# Reshaping a nanobody against a DUF4258 protein

A tryptophan on one strand of the target, just past a pair of loop glycines, was the landmark of this binding site. The target was a DUF4258 domain-containing protein, and the binder a nanobody. All structures and effects below came from comparing computer predictions, not from measurement.

Target sequence: MTELRYHMEPVMDLSDSVYYRNYRLTRHSIERYIERIGSDLGNMIADLDSSWLFDARNKRAARKVSASVYKSEQSGGWALTNGNAVFIVMPENKRHVIVTTLLMEGFK

Starting nanobody: EVQLVESGGGLVQAGGSLRLSCVASGIGANIYAAAWYRQPPGNERDWVATIQGDNIHYADSVKGRFTVSRDNAKNTLYLQMNSLEPEDTATYYCWDLQRRIWGQGTLVTVSS

Computed backbone of the complex, before any changes:
């Protein structure tokens, strides 16, 4: 079986992407997480582990977050959230790629 | 625990049709949001289609030829493939977006 590589522990490559489980966290998505969520890579991994599928009917999401998720869905993507961070996921190449991170902005 | 099992793959001549199934089984099994992928022999896996509730989106290479549908009573996702081309030869996988699990894959071979 030669599908997505699975990594139990985060592994960084030469482009500063981090591979974790079935995901590739791009450098951009990590930078946005640090900037917008105000935390670090370790907590990003924990937030991803505790996340669930974003529901477009969620009224806590800021309008631009909902618009970004909608845009991703038009290209076959989706989003994951823990209620605070929102991870935009795209089905690229061999990986589920987290292309950016948004702040839900419901209660900050 | 939920498992996904793809079936329906096989050998078909160019221009032909096949219908693939992805069945979710186990306690609480259902398929609300899922994606079809395919991996041509010796190549990278390619995205084929995503379904989230009633919203379905297709890769450009299959648009108009492939149709995704869901039978909630059977916890089954279908991929209807028409006008098959040799370039459609691949192992086809389903992925559950909520549970983050793969099926084992089913091989489709399209001969010219």
């Amino acid at each position: 079986m030669t599908e997505l590589r699975y990594h139990m522990e985060p592994v960084m490559d030469l482009s500063d992407s981090v591979y974790y489980r079935n995901y590739r966290l791009t450098r951009h998505s990590i930078e946005r997480y640090i900037e917008r969520i105000g935390s670090d890579l370790g907590n990003m991994i924990a937030d991803l582990d505790s996340s669930w599928l974003f529901d477009a009917r969620n009224k806590r999401a800021a309008r631009k977050v909902s618009a970004s998720v909608y845009k991703s869905e038009q290209s076959g993507g989706w989003a994951l959230t823990n209620g605070n961070a929102v991870f935009i996921v795209m089905p690229e190449n061999k990986r589920h790629v987290i292309v950016t991170t948004l702040l839900m902005e419901g209660f900050k | 625990e939920v498992q996904l099992v793809e079936s329906g793959g096989g050998l078909v001549q160019a221009g032909g049709s096949l219908r693939l199934s992805c069945v979710a089984s186990g306690i609480g099994a259902n398929i609300y949001a899922a994606a079809w992928y395919r991996q041509p022999p010796g190549n990278e896996r390619d995205w084929v289609a995503t379904i989230q509730g009633d919203n379905i989106h297709y890769a450009d290479s299959v648009k108009g030829r492939f149709t995704v549908s869901r039978d909630n009573a059977k916890n089954t996702l279908y991929l209807q493939m028409n006008s098959l081309e040799p370039e459609d030869t691949a192992t086809y996988y389903c992925w559950d977006l909520q549970r983050r699990i793969w099926g084992q894959g089913t091989l489709v071979t399209v001969s010219s």

Numbering runs sequentially along each chain, not by an antibody scheme. Substitutions were always in the nanobody, and the partners named for its residues belong to the target. Each mutant was built on, and compared with, the best design so far, called the incumbent.

## 1. Q52H

The nanobody's Gln52, in CDR2, hydrogen-bonded to the backbone of the target's Gly77. With histidine there, the mutant was predicted to bind far more weakly. His52 rested against Leu53 without that bond, perhaps because a rigid ring could not reach as glutamine had.

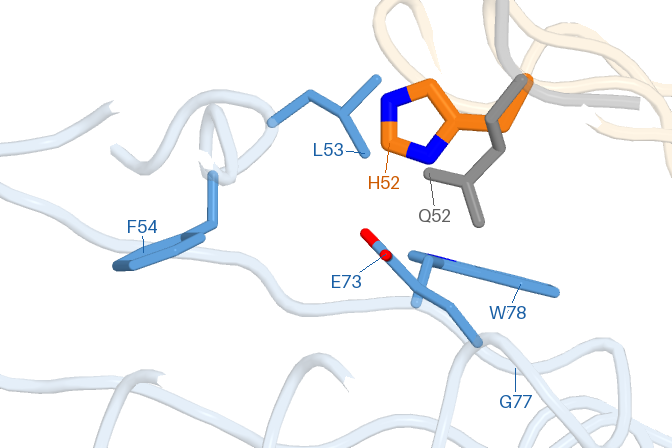
Q52H near Leu53 and Gly77, with the old side chain gray, the new one orange and target residues blue. These views use one predicted model apiece and draw its polar contacts as dashes; the description keeps to bonds found in a majority of the models.

## 2. A33R, L97Q and R100K

Ala33 in CDR1 grazed Leu53. In CDR3, Leu97 lay against Leu53 and Trp78, while Arg100 contacted Tyr23 and Leu80 and hydrogen-bonded to Leu48 and Ser51. Together the substitutions were predicted to diminish binding sharply. No reliable binding arrangement emerged, so the blame could not be divided.

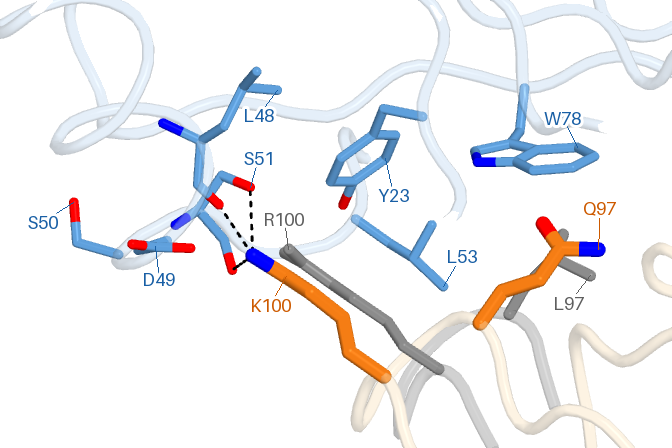
R100K and L97Q near the target's Tyr23, Ser51, Leu53 and Trp78.

## 3. H57Y and L97M

His57 in CDR2 bonded to the Glu73 backbone and touched Gln74, and Leu97 spanned Leu53 and Trp78. This mutant was expected to be a weaker binder. Tyr57 bonded to Glu73, but Met97 kept only Trp78, and the nanobody's Thr50 lost Gly76. Those losses may have outweighed the gains.

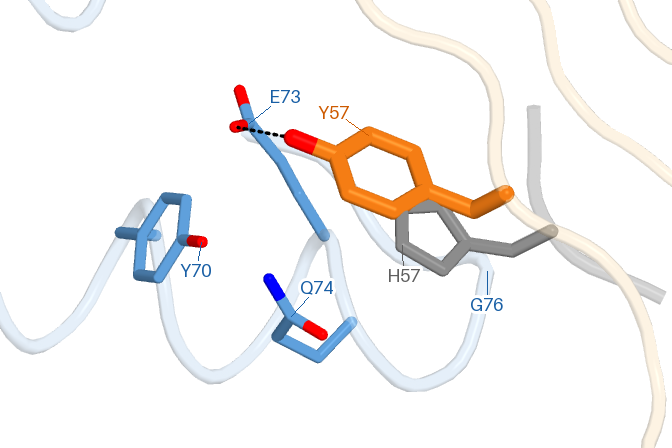
H57Y beside the target's Glu73, Gln74 and Gly76.

## 4. Q98N

Gln98 in CDR3 only brushed Leu53. Shortening it to asparagine left predicted binding essentially unchanged, and the incumbent stayed. Asn98 nestled against Leu53 and hydrogen-bonded to its backbone, a reminder that an added bond need not bring a net gain.

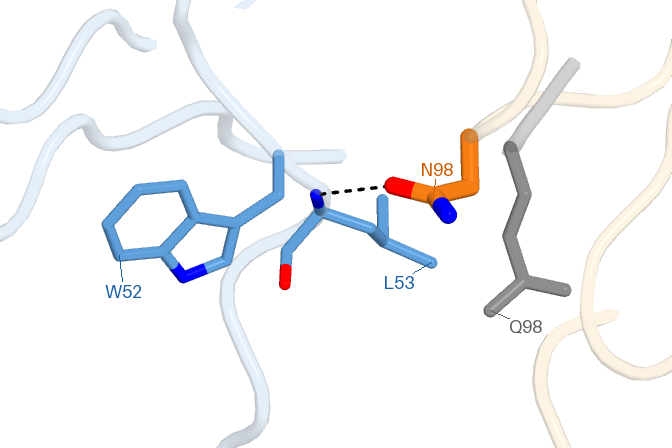
Q98N beside the target's Trp52 and Leu53.

## 5. A33R and Q52R

Arginines replaced Ala33, at the edge of Leu53, and Gln52, the partner of Gly77. Much weaker binding was predicted. The nanobody found no dependable placement, possibly because long, charged side chains were hard to accommodate near hydrophobic Leu53.

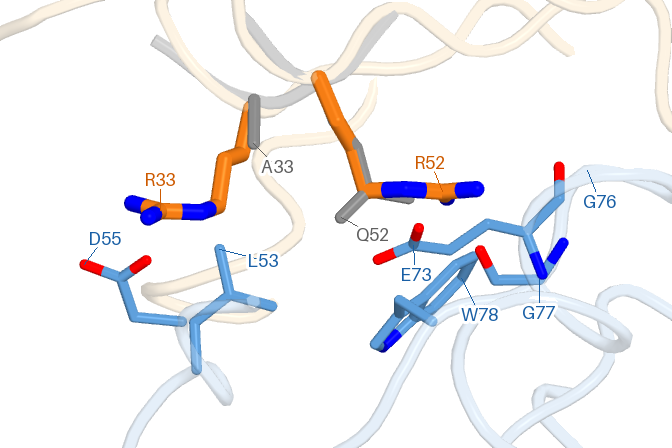
Q52R and A33R, laid onto the earlier pose, near the target's Leu53, Glu73 and Gly77.

## 6. Q98M and R100D

Gln98 skimmed Leu53, while Arg100 bonded to the backbone oxygens or amides of Leu48 and Ser51. The pair was predicted to diminish binding greatly, and the complex became uncertain. A short, negative aspartate may have suited that backbone poorly, though methionine could also have contributed.

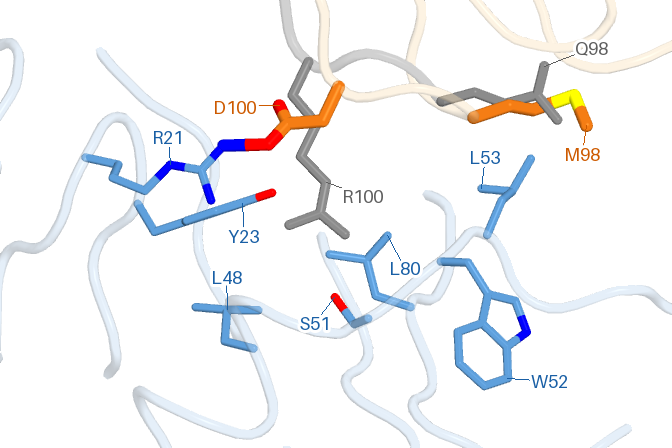
R100D and Q98M near the target's Tyr23, Leu48, Ser51 and Leu53.

## 7. A33I, Q52H and L97F

Ala33 and Leu97 both bordered Leu53, with Leu97 also on Trp78, and Gln52 held Gly77. A far weaker binder was expected, with no trustworthy pose. Extra bulk may have crowded Leu53, but Q52H had already been costly alone.

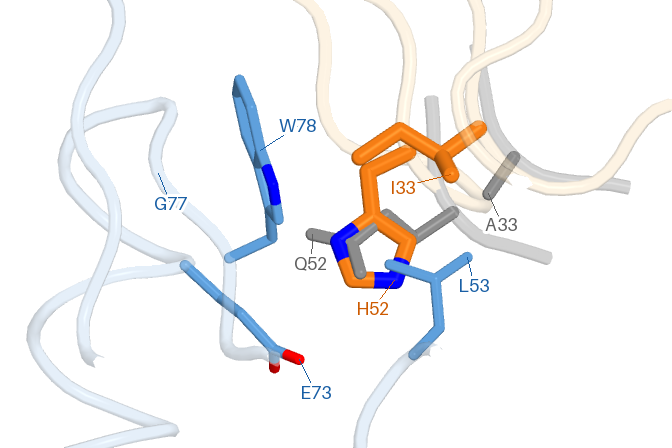
Q52H and A33I near the target's Leu53, Gly77 and Trp78.

## 8. G28N and H57N

Gly28 in CDR1 had no lasting partner, whereas His57 engaged Glu73 and Gln74. Predicted binding stayed about level, so neither substitution was kept. Asn28 remained out of contact, and Asn57 touched Gln74 and Gly76 without the Glu73 bond, suggesting that bond was dispensable.

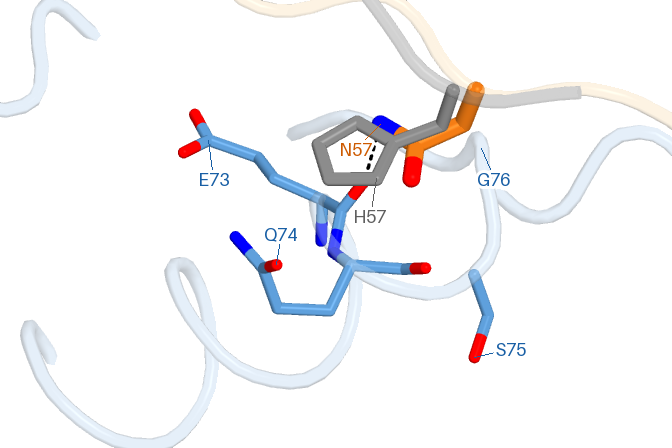
H57N beside the target's Glu73, Gln74 and Gly76.

## 9. Q52H, Q98N and R100Q

Gln52 bonded to Gly77, Gln98 lightly touched Leu53, and Arg100 reached Tyr23, Leu48, Ser51 and Leu80. This mutant was predicted to bind more tightly and became the incumbent.

His52 met Leu53 and now hydrogen-bonded to Glu73, and Asn98 again bonded to the Leu53 backbone. Gln100, whose amide can both donate and accept, bonded to Tyr23 and Ser51 while keeping Leu80. Since Q52H alone had been harmful and Q98N neutral, context evidently mattered, but R100Q was never tested alone.

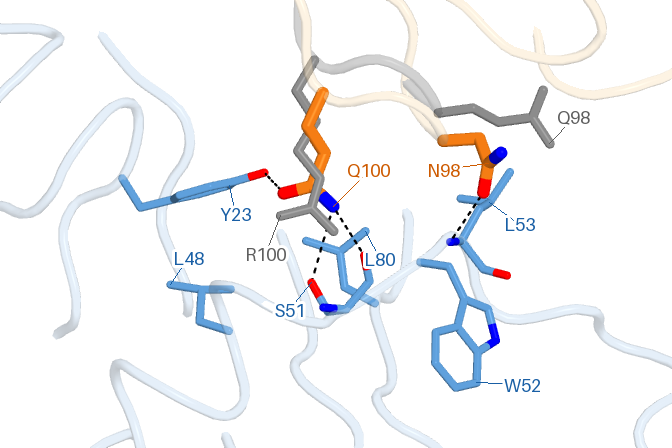
R100Q and Q98N near the target's Tyr23, Ser51, Leu53 and Leu80.

## 10. H52W, H57L and W95T

His52 engaged Leu53 and Glu73, and His57 now contacted Glu73, Gln74 and Gly76. The nanobody's Trp95, in CDR3, lay against Asn22, Trp78 and His96. Replacing all three was predicted to diminish binding severely. No credible arrangement remained, plausibly because a broad aromatic surface and polar links disappeared together.

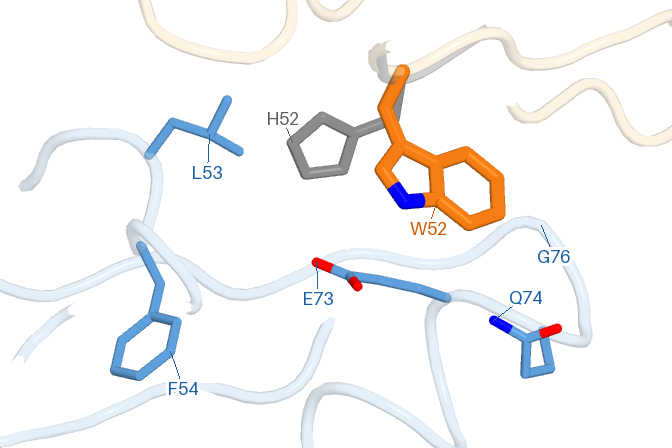
H52W, laid onto the earlier pose, near the target's Leu53, Phe54 and Glu73.

## 11. A33S

Ala33 made only glancing contact with Leu53. The serine mutant was expected to be a weaker binder. Ser33 was just as peripheral, so local contacts did not explain the result. Elsewhere, the nanobody's Asp46 gained a salt bridge to Lys94, but its Trp95 lost Trp78 and its Trp102 lost a bond to Asn22.

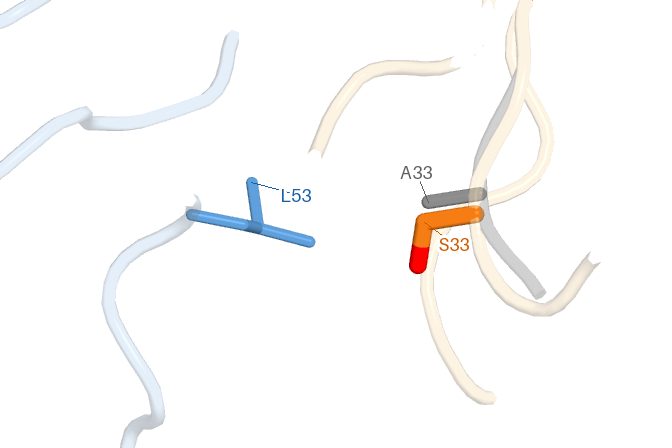
A33S beside the target's Leu53.

## 12. L97R

Leu97 sat against Leu53 and Trp78. Arginine there was predicted to diminish binding drastically, leaving the nanobody without a well-defined position. The likely cause was a charge forced onto a hydrophobic patch.

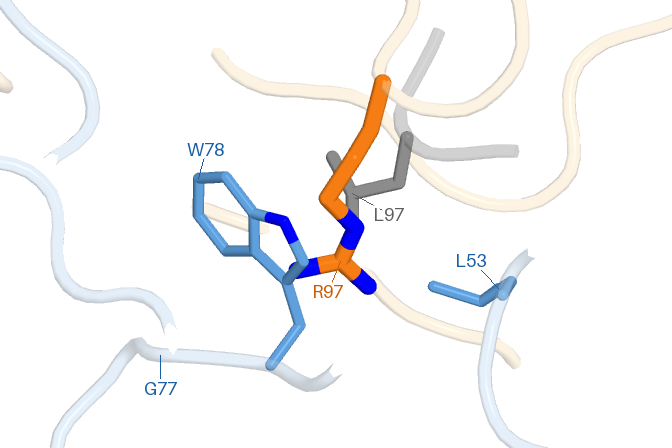
L97R near the target's Leu53, Gly77 and Trp78.

## 13. L97V and N98H

Leu97 covered that same patch, and Asn98 bonded to the Leu53 backbone. The mutant was predicted to bind much more weakly, and its placement was unresolved. Valine may have been too short, or histidine a poor replacement for the amide.

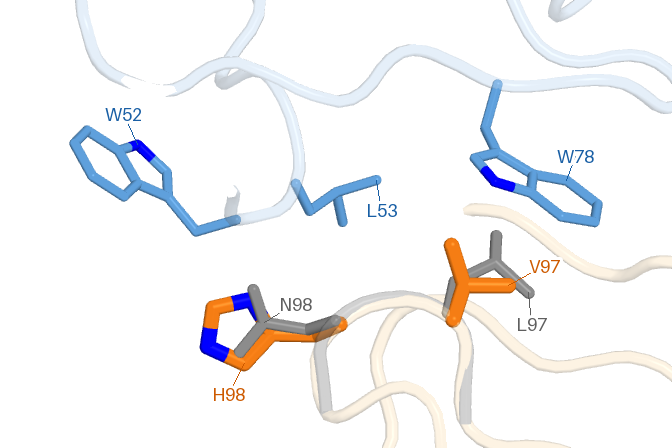
L97V and N98H near the target's Trp52, Leu53 and Trp78.

## 14. T50I

Thr50 in CDR2 touched Gly76 and Trp78 and hydrogen-bonded to the Gly76 backbone. Isoleucine was expected to make a much weaker binder. Ile50 contacted Trp78 and Pro91 but could form no side-chain hydrogen bond. The nanobody's His52 also lost its Glu73 bond and its Trp95 lost Trp78, suggesting that the larger residue disturbed its neighbours.

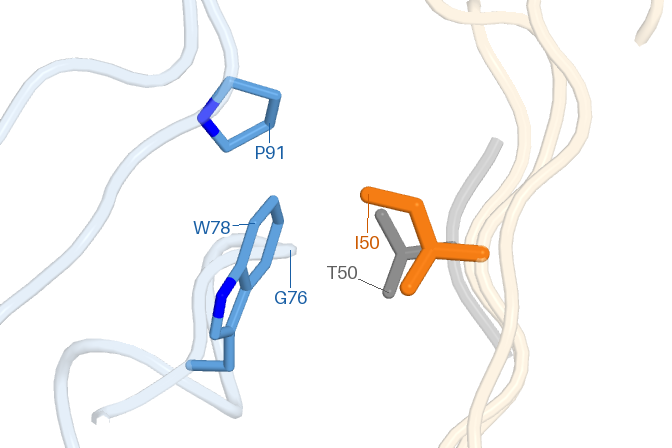
T50I among the target's Gly76, Trp78 and Pro91.

## 15. H57R

His57 bonded to the backbones of Glu73 and Gln74 and leaned on Gln74 and Gly76. Arginine was predicted to boost binding, and this mutant became the incumbent.

The pose shifted. Arg57 bonded to the Ser75 backbone and lay along Gly76 and Pro91, while the nanobody's framework Tyr37 gained bonds to Asn22 and its Thr50 left Gly76. The longer, flexible side chain probably favoured this new seating.

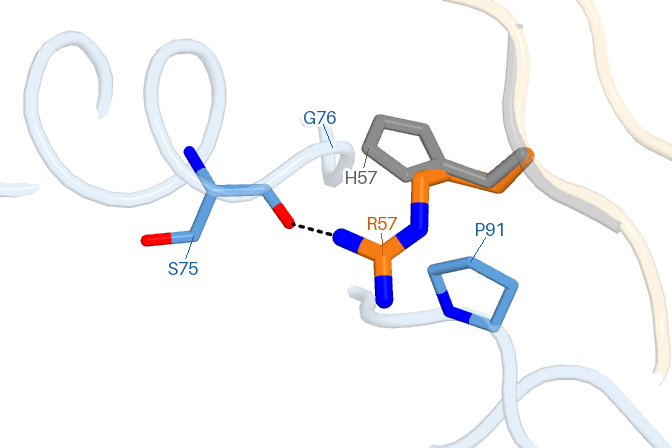
H57R near the target's Ser75, Gly76 and Pro91, with the old binder laid onto the new pose.

## 16. Y32N and R57M

Tyr32 in CDR1 scarcely reached Leu53, and Arg57 engaged Ser75, Gly76 and Pro91. Tighter binding was predicted, and both substitutions were kept.

Asn32 had no steady partner, while Met57 retained Gly76 and Pro91 without the Ser75 bond. The nanobody's His52 gained a bond to the Gly77 backbone, and its Asn55 reached Gly76. Length may have mattered more than charge at position 57, although the two substitutions were not separated.

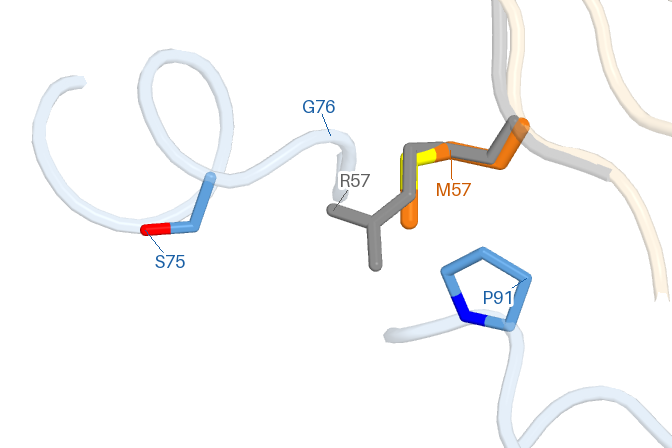
R57M beside the target's Ser75, Gly76 and Pro91.

## The resulting design

This last mutant was the best overall. It carried Y32N, Q52H, H57M, Q98N and R100Q and was predicted to bind far more tightly than the start, through a confidently modelled interface.

Final nanobody: EVQLVESGGGLVQAGGSLRLSCVASGIGANINAAAWYRQPPGNERDWVATIHGDNIMYADSVKGRFTVSRDNAKNTLYLQMNSLEPEDTATYYCWDLNRQIWGQGTLVTVSS

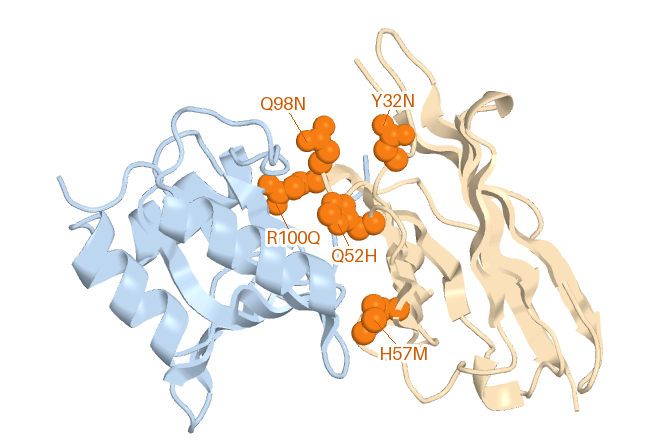
The final complex, with the target pale blue, the nanobody pale orange and side chains differing from the start as orange spheres.

## What this target wants

Around the target's Trp78, the predictions favoured hydrophobic leucine at nanobody position 97 and small, polar threonine at 50, which finally bonded to the target's His96. At 57 they favoured a long, flexible side chain across Gly76 and Pro91. His52, Asn98 and Gln100 were favoured as a set, with the ring against Glu73 and Trp78 and the amide residues bonding to Leu53, Tyr23, Leu48 and Ser51.

Unchanged nanobody residues carried much of the modelled interface. Aromatic Tyr37, Trp47, Trp95 and Trp102 covered the target around Tyr6, Asn22 and His96, while acidic Glu44 and Asp46 paired with the target's Arg95 and Lys94, respectively.

The predictions argued against arginine at 97, isoleucine at 50, serine at 33 and histidine at 52 on its own. Larger residues at 33, and lysine or aspartate at 100, also fared badly, but were tested only alongside other substitutions.